Nanobody replacements against an Olee1-like protein

The target is an Olee1-like protein from Malpighiales, possibly a single domain of it: MAKSYLIALCFYSILSYAYADSWMVEGKVYCDSCRVEFETKLTQSLPGATVRLECRERDNGTVTYTVEGISDSKGSYHMEVPGEHEDEICEVKTVKSSREDCGEPFKGNVRARILLTKNVGVLGRRRFANPLGFMTKKPHTECNKVLEDMGFLPSEVEL

The starting nanobody, numbered sequentially like the target rather than by an antibody scheme: QVQLQESGGGLVQAGGSLRLSCAASGTIVKDYVMGWYRQAPGKQREWVAGIATNGETVYADFVKGRFTISRDNAKNTVFLQMNSLKPEDTAVYYCNRDDDSYWDDDDPWGKGTQVTVSS

In silico complex, binder last:
């Protein structure tokens, strides 16, 4: 009974997305107040940030699809992506911060690869990208303490 | 060349309403994320509202429920309807098209439109 119920729910979700012929790409944008390019307890959600999904052909890198979204009050974005993209490389990137004081782009973690295919063991057409963000110009004064509590050395805090 | 021209500001009493316009040329507003920003004297410029290419609207917490961003694609114009205005809404208001991921002192901003809310 539980397996049948789960299978029915999965079919319903798959049919819903197939009838809409769309993927839902979701993720969040944050303000990295410690300039470490990952979340800490000092990060803030970043509402109003612009992100862009780009899909490209694997063979030649030609852009096949783009769409832009805006993070909501929780820093989350939701981008509807029509069509099939399973033979493409799709990435979400940050475009513009809503905050001048937190507008420096990441240097390493600037893009989040996302797979828009049914062949990855994830049911339905919702796909979650890794968090992306922008940095403040200078680290928050509490960053050394927070990073030490997470197990980092003080010399790993970038000034 | 992209040109964005803000208008519709003025002096209004608290509780009043204004409608700001952002007329665009050299770009098509429906193809980009468009946003409204504001800058009060002595403060940093801050994001107010945005409208995504699919028409989804997003608002800063401090203005949610009072302001409405909208877009008229036929007129290539973005609007900001501002209701229940408060003295702390006094600022120069700017529209902007998403252009890059980085803020700096060289970013080109237009003149904006002054909104003054008296108590």

Nothing here is measured; every structure and every effect on binding is a computed prediction.

Problem. Is the mutant with Tyr32 to Phe and Asp100 to Ser a downgrade from the starting design?

Solution. No, it is predicted to be a lateral move. Old and new side chains alike only graze the target, position 32 at Glu68 and position 100 at Val95. The lost hydroxyl and charge apparently contribute little, and the start remains our working design.

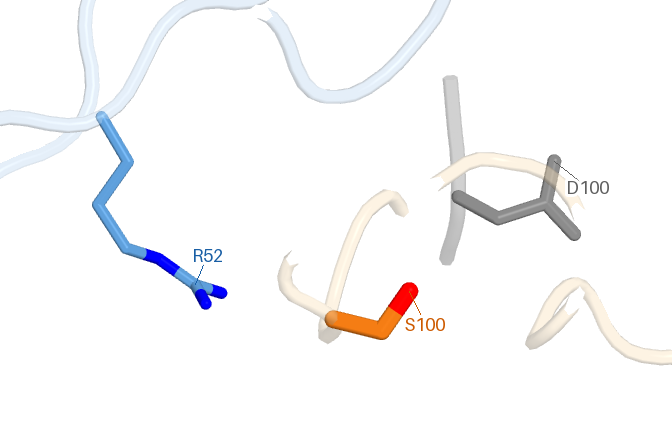
Asp100 to Ser near target Arg52, with the old binder overlaid on the new pose (old side chain gray, new orange, target blue). These views use one predicted model apiece and draw its polar contacts as dashes; the text follows the consensus of the predictions, so the two can differ.

Problem. Is binding better after Val33 to Ile, Val58 to Leu, Asp100 to Glu and Tyr102 to Gly?

Solution. No, it is predicted to be worse. Val33 rests against target Thr50, Glu68 and Ile70; the longer Ile gains Gly69 but loses Thr50. Leu58 keeps its partners, Glu100 remains marginal, and Gly102 gives up target Glu104 and Pro105. Despite new framework contacts, binder Ala52 leaves target Ile70, perhaps because its neighbors now crowd that residue.

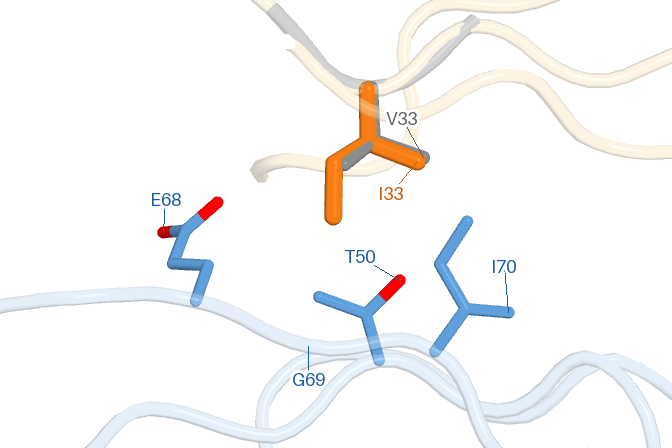
Val33 to Ile beside target Thr50, Glu68, Gly69 and Ile70, with the old binder overlaid.

Problem. What is the verdict on Asn54 to Ser with Tyr102 to Ser?

Solution. Beneficial, by prediction, and this becomes the working design. Position 54, in CDR2, has no lasting contact either way. In CDR3, Ser102 abandons the ring's packing against target Glu104 and Pro105, while binder Trp103 leaves target Lys96 and hydrogen-bonds to the backbone of target Arg99. The loop may settle better without the ring, but neither replacement is tested alone.

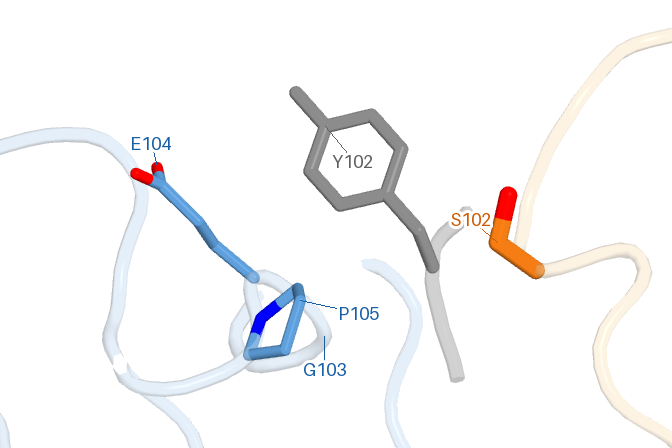
Tyr102 to Ser beside target Gly103, Glu104 and Pro105.

Problem. Do Asp98 to Met and Asp100 to Tyr give better affinity than the working design?

Solution. No, modelled affinity is about equal, so neither is kept. Met98 trades the aspartate's salt bridge with target Lys96 for packing against target Gly48 and Ile70 and a backbone hydrogen bond to Thr50. Tyr100 stays peripheral, and binder Val33 loses target Thr50. Gains and losses seem to cancel.

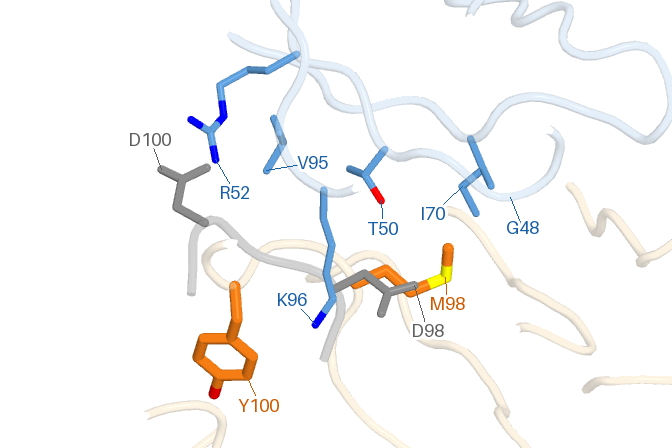
Asp98 to Met and Asp100 to Tyr near target Thr50, Ile70, Val95 and Lys96.

Problem. What should we expect from Val33 to Met with Arg97 to Asn?

Solution. Binding is predicted to be greatly impaired. Met33 still meets target Thr50 and Ile70, and Asn97 gains a backbone hydrogen bond to target Lys96, which Arg only brushed. However, binder Asp98 loses its salt bridge and Trp103 its hydrogen bond. The long methionine may displace CDR3, although Asn97 could share the blame.

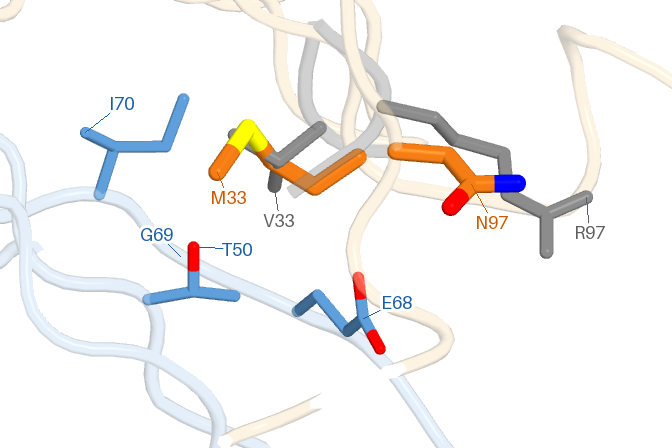
Val33 to Met and Arg97 to Asn, with target Thr50, Glu68, Gly69 and Ile70.

Problem. Do Ala52 to Thr and Arg97 to Leu improve binding?

Solution. Yes, in the model, and both enter the working design. Thr52 keeps alanine's contact with target Ile70, offering a slightly larger surface. Leu97 makes a backbone hydrogen bond to target Lys96, but so did Asn, so that bond is an unlikely explanation alone. Binder Thr53 now hydrogen-bonds to target Glu68 and binder Asp61 meets target Ser73, suggesting a better-seated CDR2.

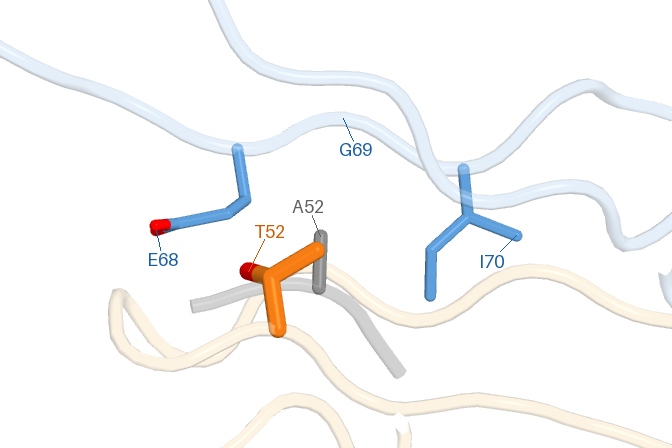
Ala52 to Thr beside target Glu68, Gly69 and Ile70.

Problem. Should we consider Thr52 to Ser, Glu56 to Ser, Asp98 to Met and Ser101 to Asp a downgrade?

Solution. No, they are predicted to change little, and the working design stands. Lacking threonine's methyl, Ser52 hardly reaches target Ile70, and the hydrogen bonds from binder Thr53 and Asp61 disappear. Positions 56 and 101 are marginal before and after. Met98 swaps target Lys96 for Gly48 and bonds to Thr50 through backbone, which may compensate.

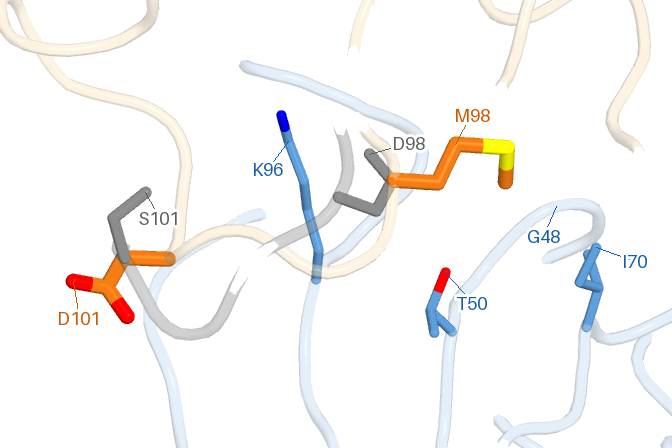
Asp98 to Met and Ser101 to Asp near target Gly48, Thr50, Ile70 and Lys96.

Problem. Is binding better after Ile28 to Leu and Trp103 to Gln?

Solution. No, predicted binding is about unchanged, so we keep the working design. Position 28, in CDR1, stays clear of the target. Trp103 lies against target Glu100, whereas Gln only skims target Pro105. Framework Arg45 now forms a salt bridge with that glutamate, plausibly making up for the ring.

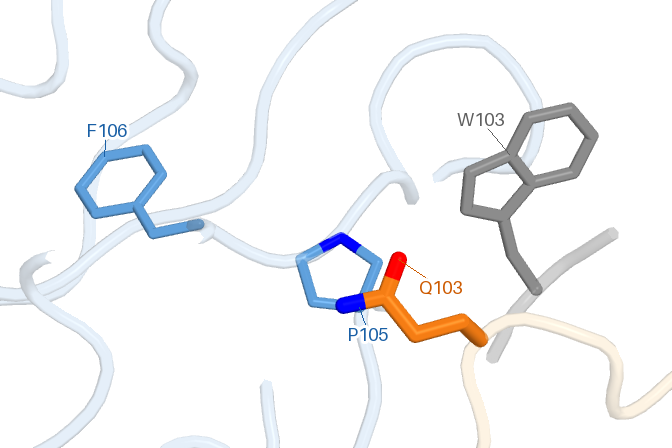
Trp103 to Gln near target Pro105 and Phe106, with the old binder overlaid.

Problem. What is the verdict on Ile28 to Leu, Glu56 to Ser, Asp100 to Tyr and Trp103 to Gln together?

Solution. Predicted to be beneficial; all four join the working design. Leu28, Ser56 and Gln103 have no lasting contacts, and Tyr100 grazes target Lys96 instead of Val95. Binder Asp98 stops packing against Lys96, but the Arg45 salt bridge appears again, and binder Thr52 and Thr53 close onto target Glu68. Shedding two negative charges may ease the approach to an acidic surface. Each replacement has also appeared in a neutral mutant, so credit goes to the combination.

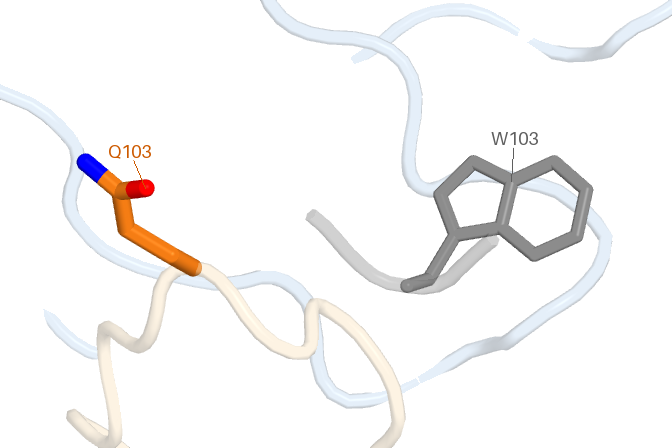
Trp103 to Gln, with the old binder overlaid and no target residue close enough to draw.

Problem. Do Thr52 to Ser and Val58 to Ser give better affinity?

Solution. No, computed affinity is far poorer. Ser52 keeps target Ile70 but loses Glu68. Ser58 also keeps Ile70, exchanging valine's packing on target Asp72 for a hydrogen bond to the backbone of Ser71. Binder Thr53 and Asp98 lose contacts with target Glu68 and Thr50, respectively. Stripping carbon from around Ile70 probably costs more than the new bond repays. Ser52 was tolerated earlier, which casts suspicion on Ser58, though in a different background.

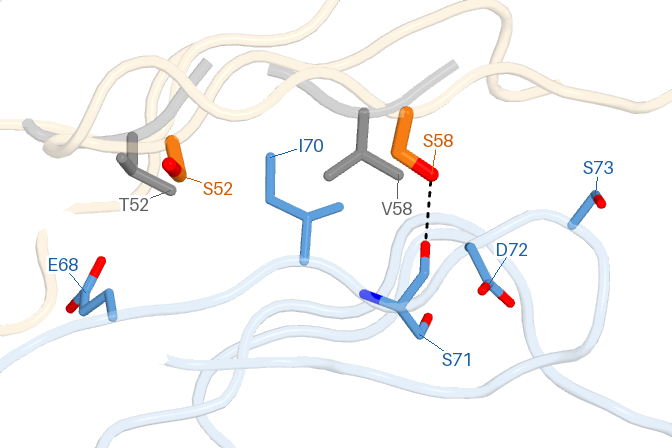
Val58 to Ser and Thr52 to Ser beside target Glu68, Ile70, Ser71 and Asp72.

Problem. What outcome is expected from Val33 to Arg, Tyr59 to Ser, Asp98 to Ser and Asp107 to Ser?

Solution. Predicted binding is severely impaired, with no reliable bound arrangement to inspect. Arginine probably cannot fit valine's niche against target Thr50, Glu68 and Ile70. Ser107 also cannot reproduce the aspartate's salt bridge with target Lys96. Tyr59 only brushed target Ser73, and Asp98 bonded to Thr50 through backbone, so their roles are less clear.

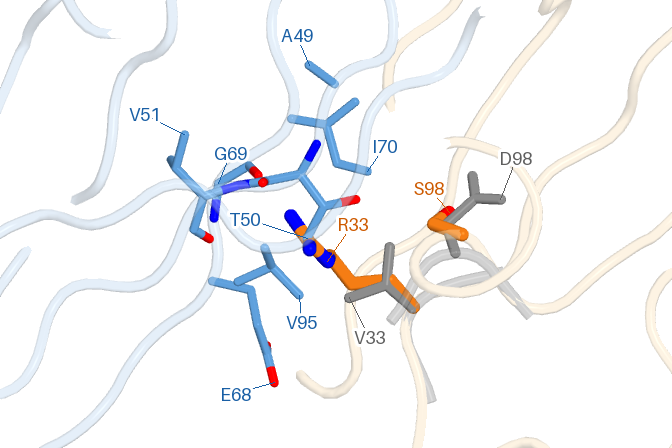
Val33 to Arg and Asp98 to Ser, overlaid on the earlier pose near target Thr50, Glu68, Ile70 and Val95.

Problem. Do Thr53 to Asp, Tyr59 to His, Asn96 to Ser and Leu97 to Phe improve binding?

Solution. No, they worsen it in the model. Thr53 packs against and hydrogen-bonds to target Glu68; Asp53 instead puts one negative charge beside another, and binder Thr52 loses Glu68 too. Repulsion is the likeliest cause, since positions 59 and 96 remain marginal and Phe97 gains a backbone hydrogen bond to target Lys96.

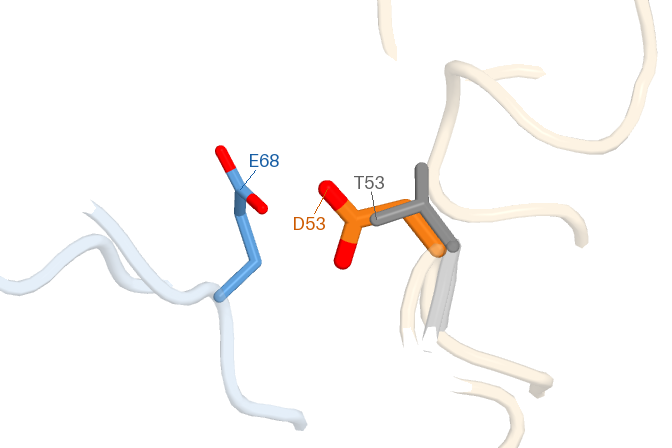
Thr53 to Asp beside target Glu68.

Problem. Is Thr52 to Phe with Asp99 to Ile a downgrade?

Solution. Yes, a large predicted one, and the binder cannot be placed with confidence. A phenyl ring may be too bulky where threonine meets target Glu68 and Ile70. Removing Asp99 should relieve repulsion from Glu68, but that aspartate might also help shape CDR3.

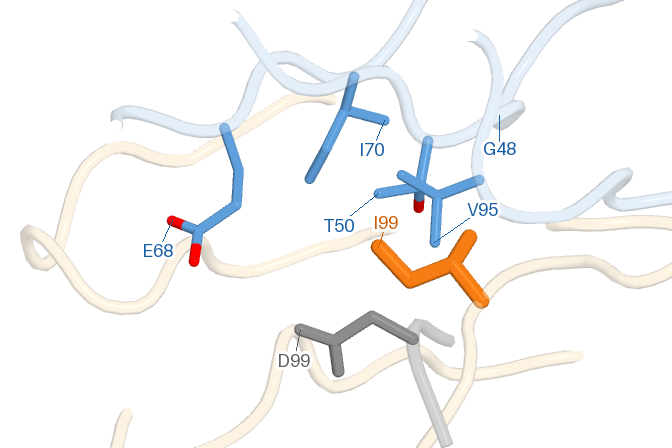
Asp99 to Ile, overlaid on the earlier pose near target Thr50, Glu68, Ile70 and Val95.

Problem. Is binding better after Val33 to Arg, Thr53 to Ser, Leu97 to Glu and Asp107 to Tyr?

Solution. No, it is predicted to be far worse, with no trustworthy complex. Again arginine occupies valine's niche and the salt bridge to target Lys96 is sacrificed, so we cannot separate those effects. Ser53 also removes a methyl beside target Glu68, while Glu97 adds charge where leucine only grazed Lys96.

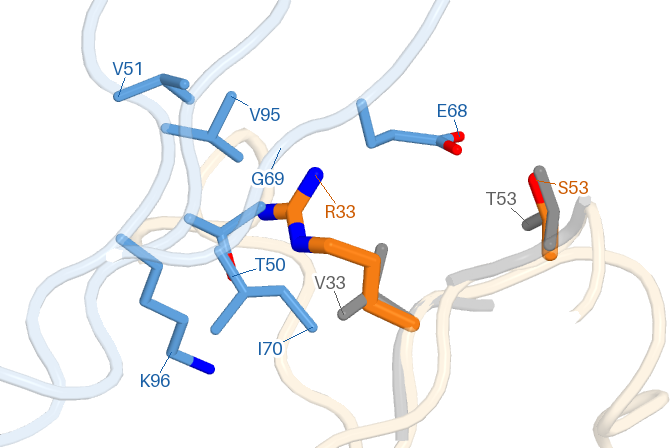
Val33 to Arg and Thr53 to Ser, overlaid on the earlier pose near target Thr50, Glu68, Ile70 and Lys96.

Problem. What is the verdict on Gly50 to Phe with Asp99 to Thr?

Solution. Strongly detrimental, by prediction; no dependable binding mode emerges. Binder Gly50 sits just within reach of target Ile70, probably leaving no room for a ring. Yet this mutant, too, removes Asp99 from beside target Glu68, so bulk may not be the only cause.

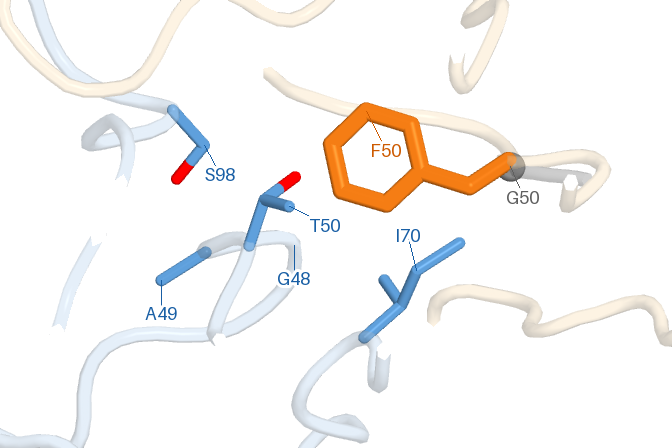
Gly50 to Phe, overlaid on the earlier pose near target Gly48, Thr50, Ile70 and Ser98.

The best design, predicted to bind far better than the start, carries Leu28, Thr52, Ser54, Ser56, Leu97, Tyr100, Ser102 and Gln103: QVQLQESGGGLVQAGGSLRLSCAASGTLVKDYVMGWYRQAPGKQREWVAGITTSGSTVYADFVKGRFTISRDNAKNTVFLQMNSLKPEDTAVYYCNLDDYSSQDDDDPWGKGTQVTVSS

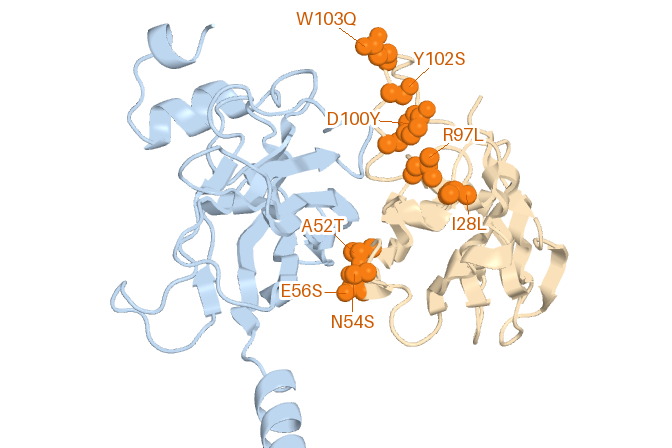
The final complex, target pale blue and binder pale orange, with side chains that differ from the start as orange spheres.

What does this target want? The predictions favor a close fit around target Ile70, supplied by the binder's compact Val33, Thr52 and Val58, framework Trp47, and glycine at 50. Beside target Glu68 they favor a neutral hydrogen-bond donor, binder Thr53. Polar partners complete the interface: binder Arg45 with target Glu100, Asp107 with Lys96, Gln44 with Asp101, Asp61 with Ser73, and Asp98 with Thr50 through backbone. Aromatic rings at binder positions 102 and 103 appear dispensable.

The predictions disfavor larger side chains at binder positions 33, 50 and 52, serine at 58, an acid at 53, and the loss of Asp99 or Asp107. Because every mutant combines replacements, each of these preferences remains an inference.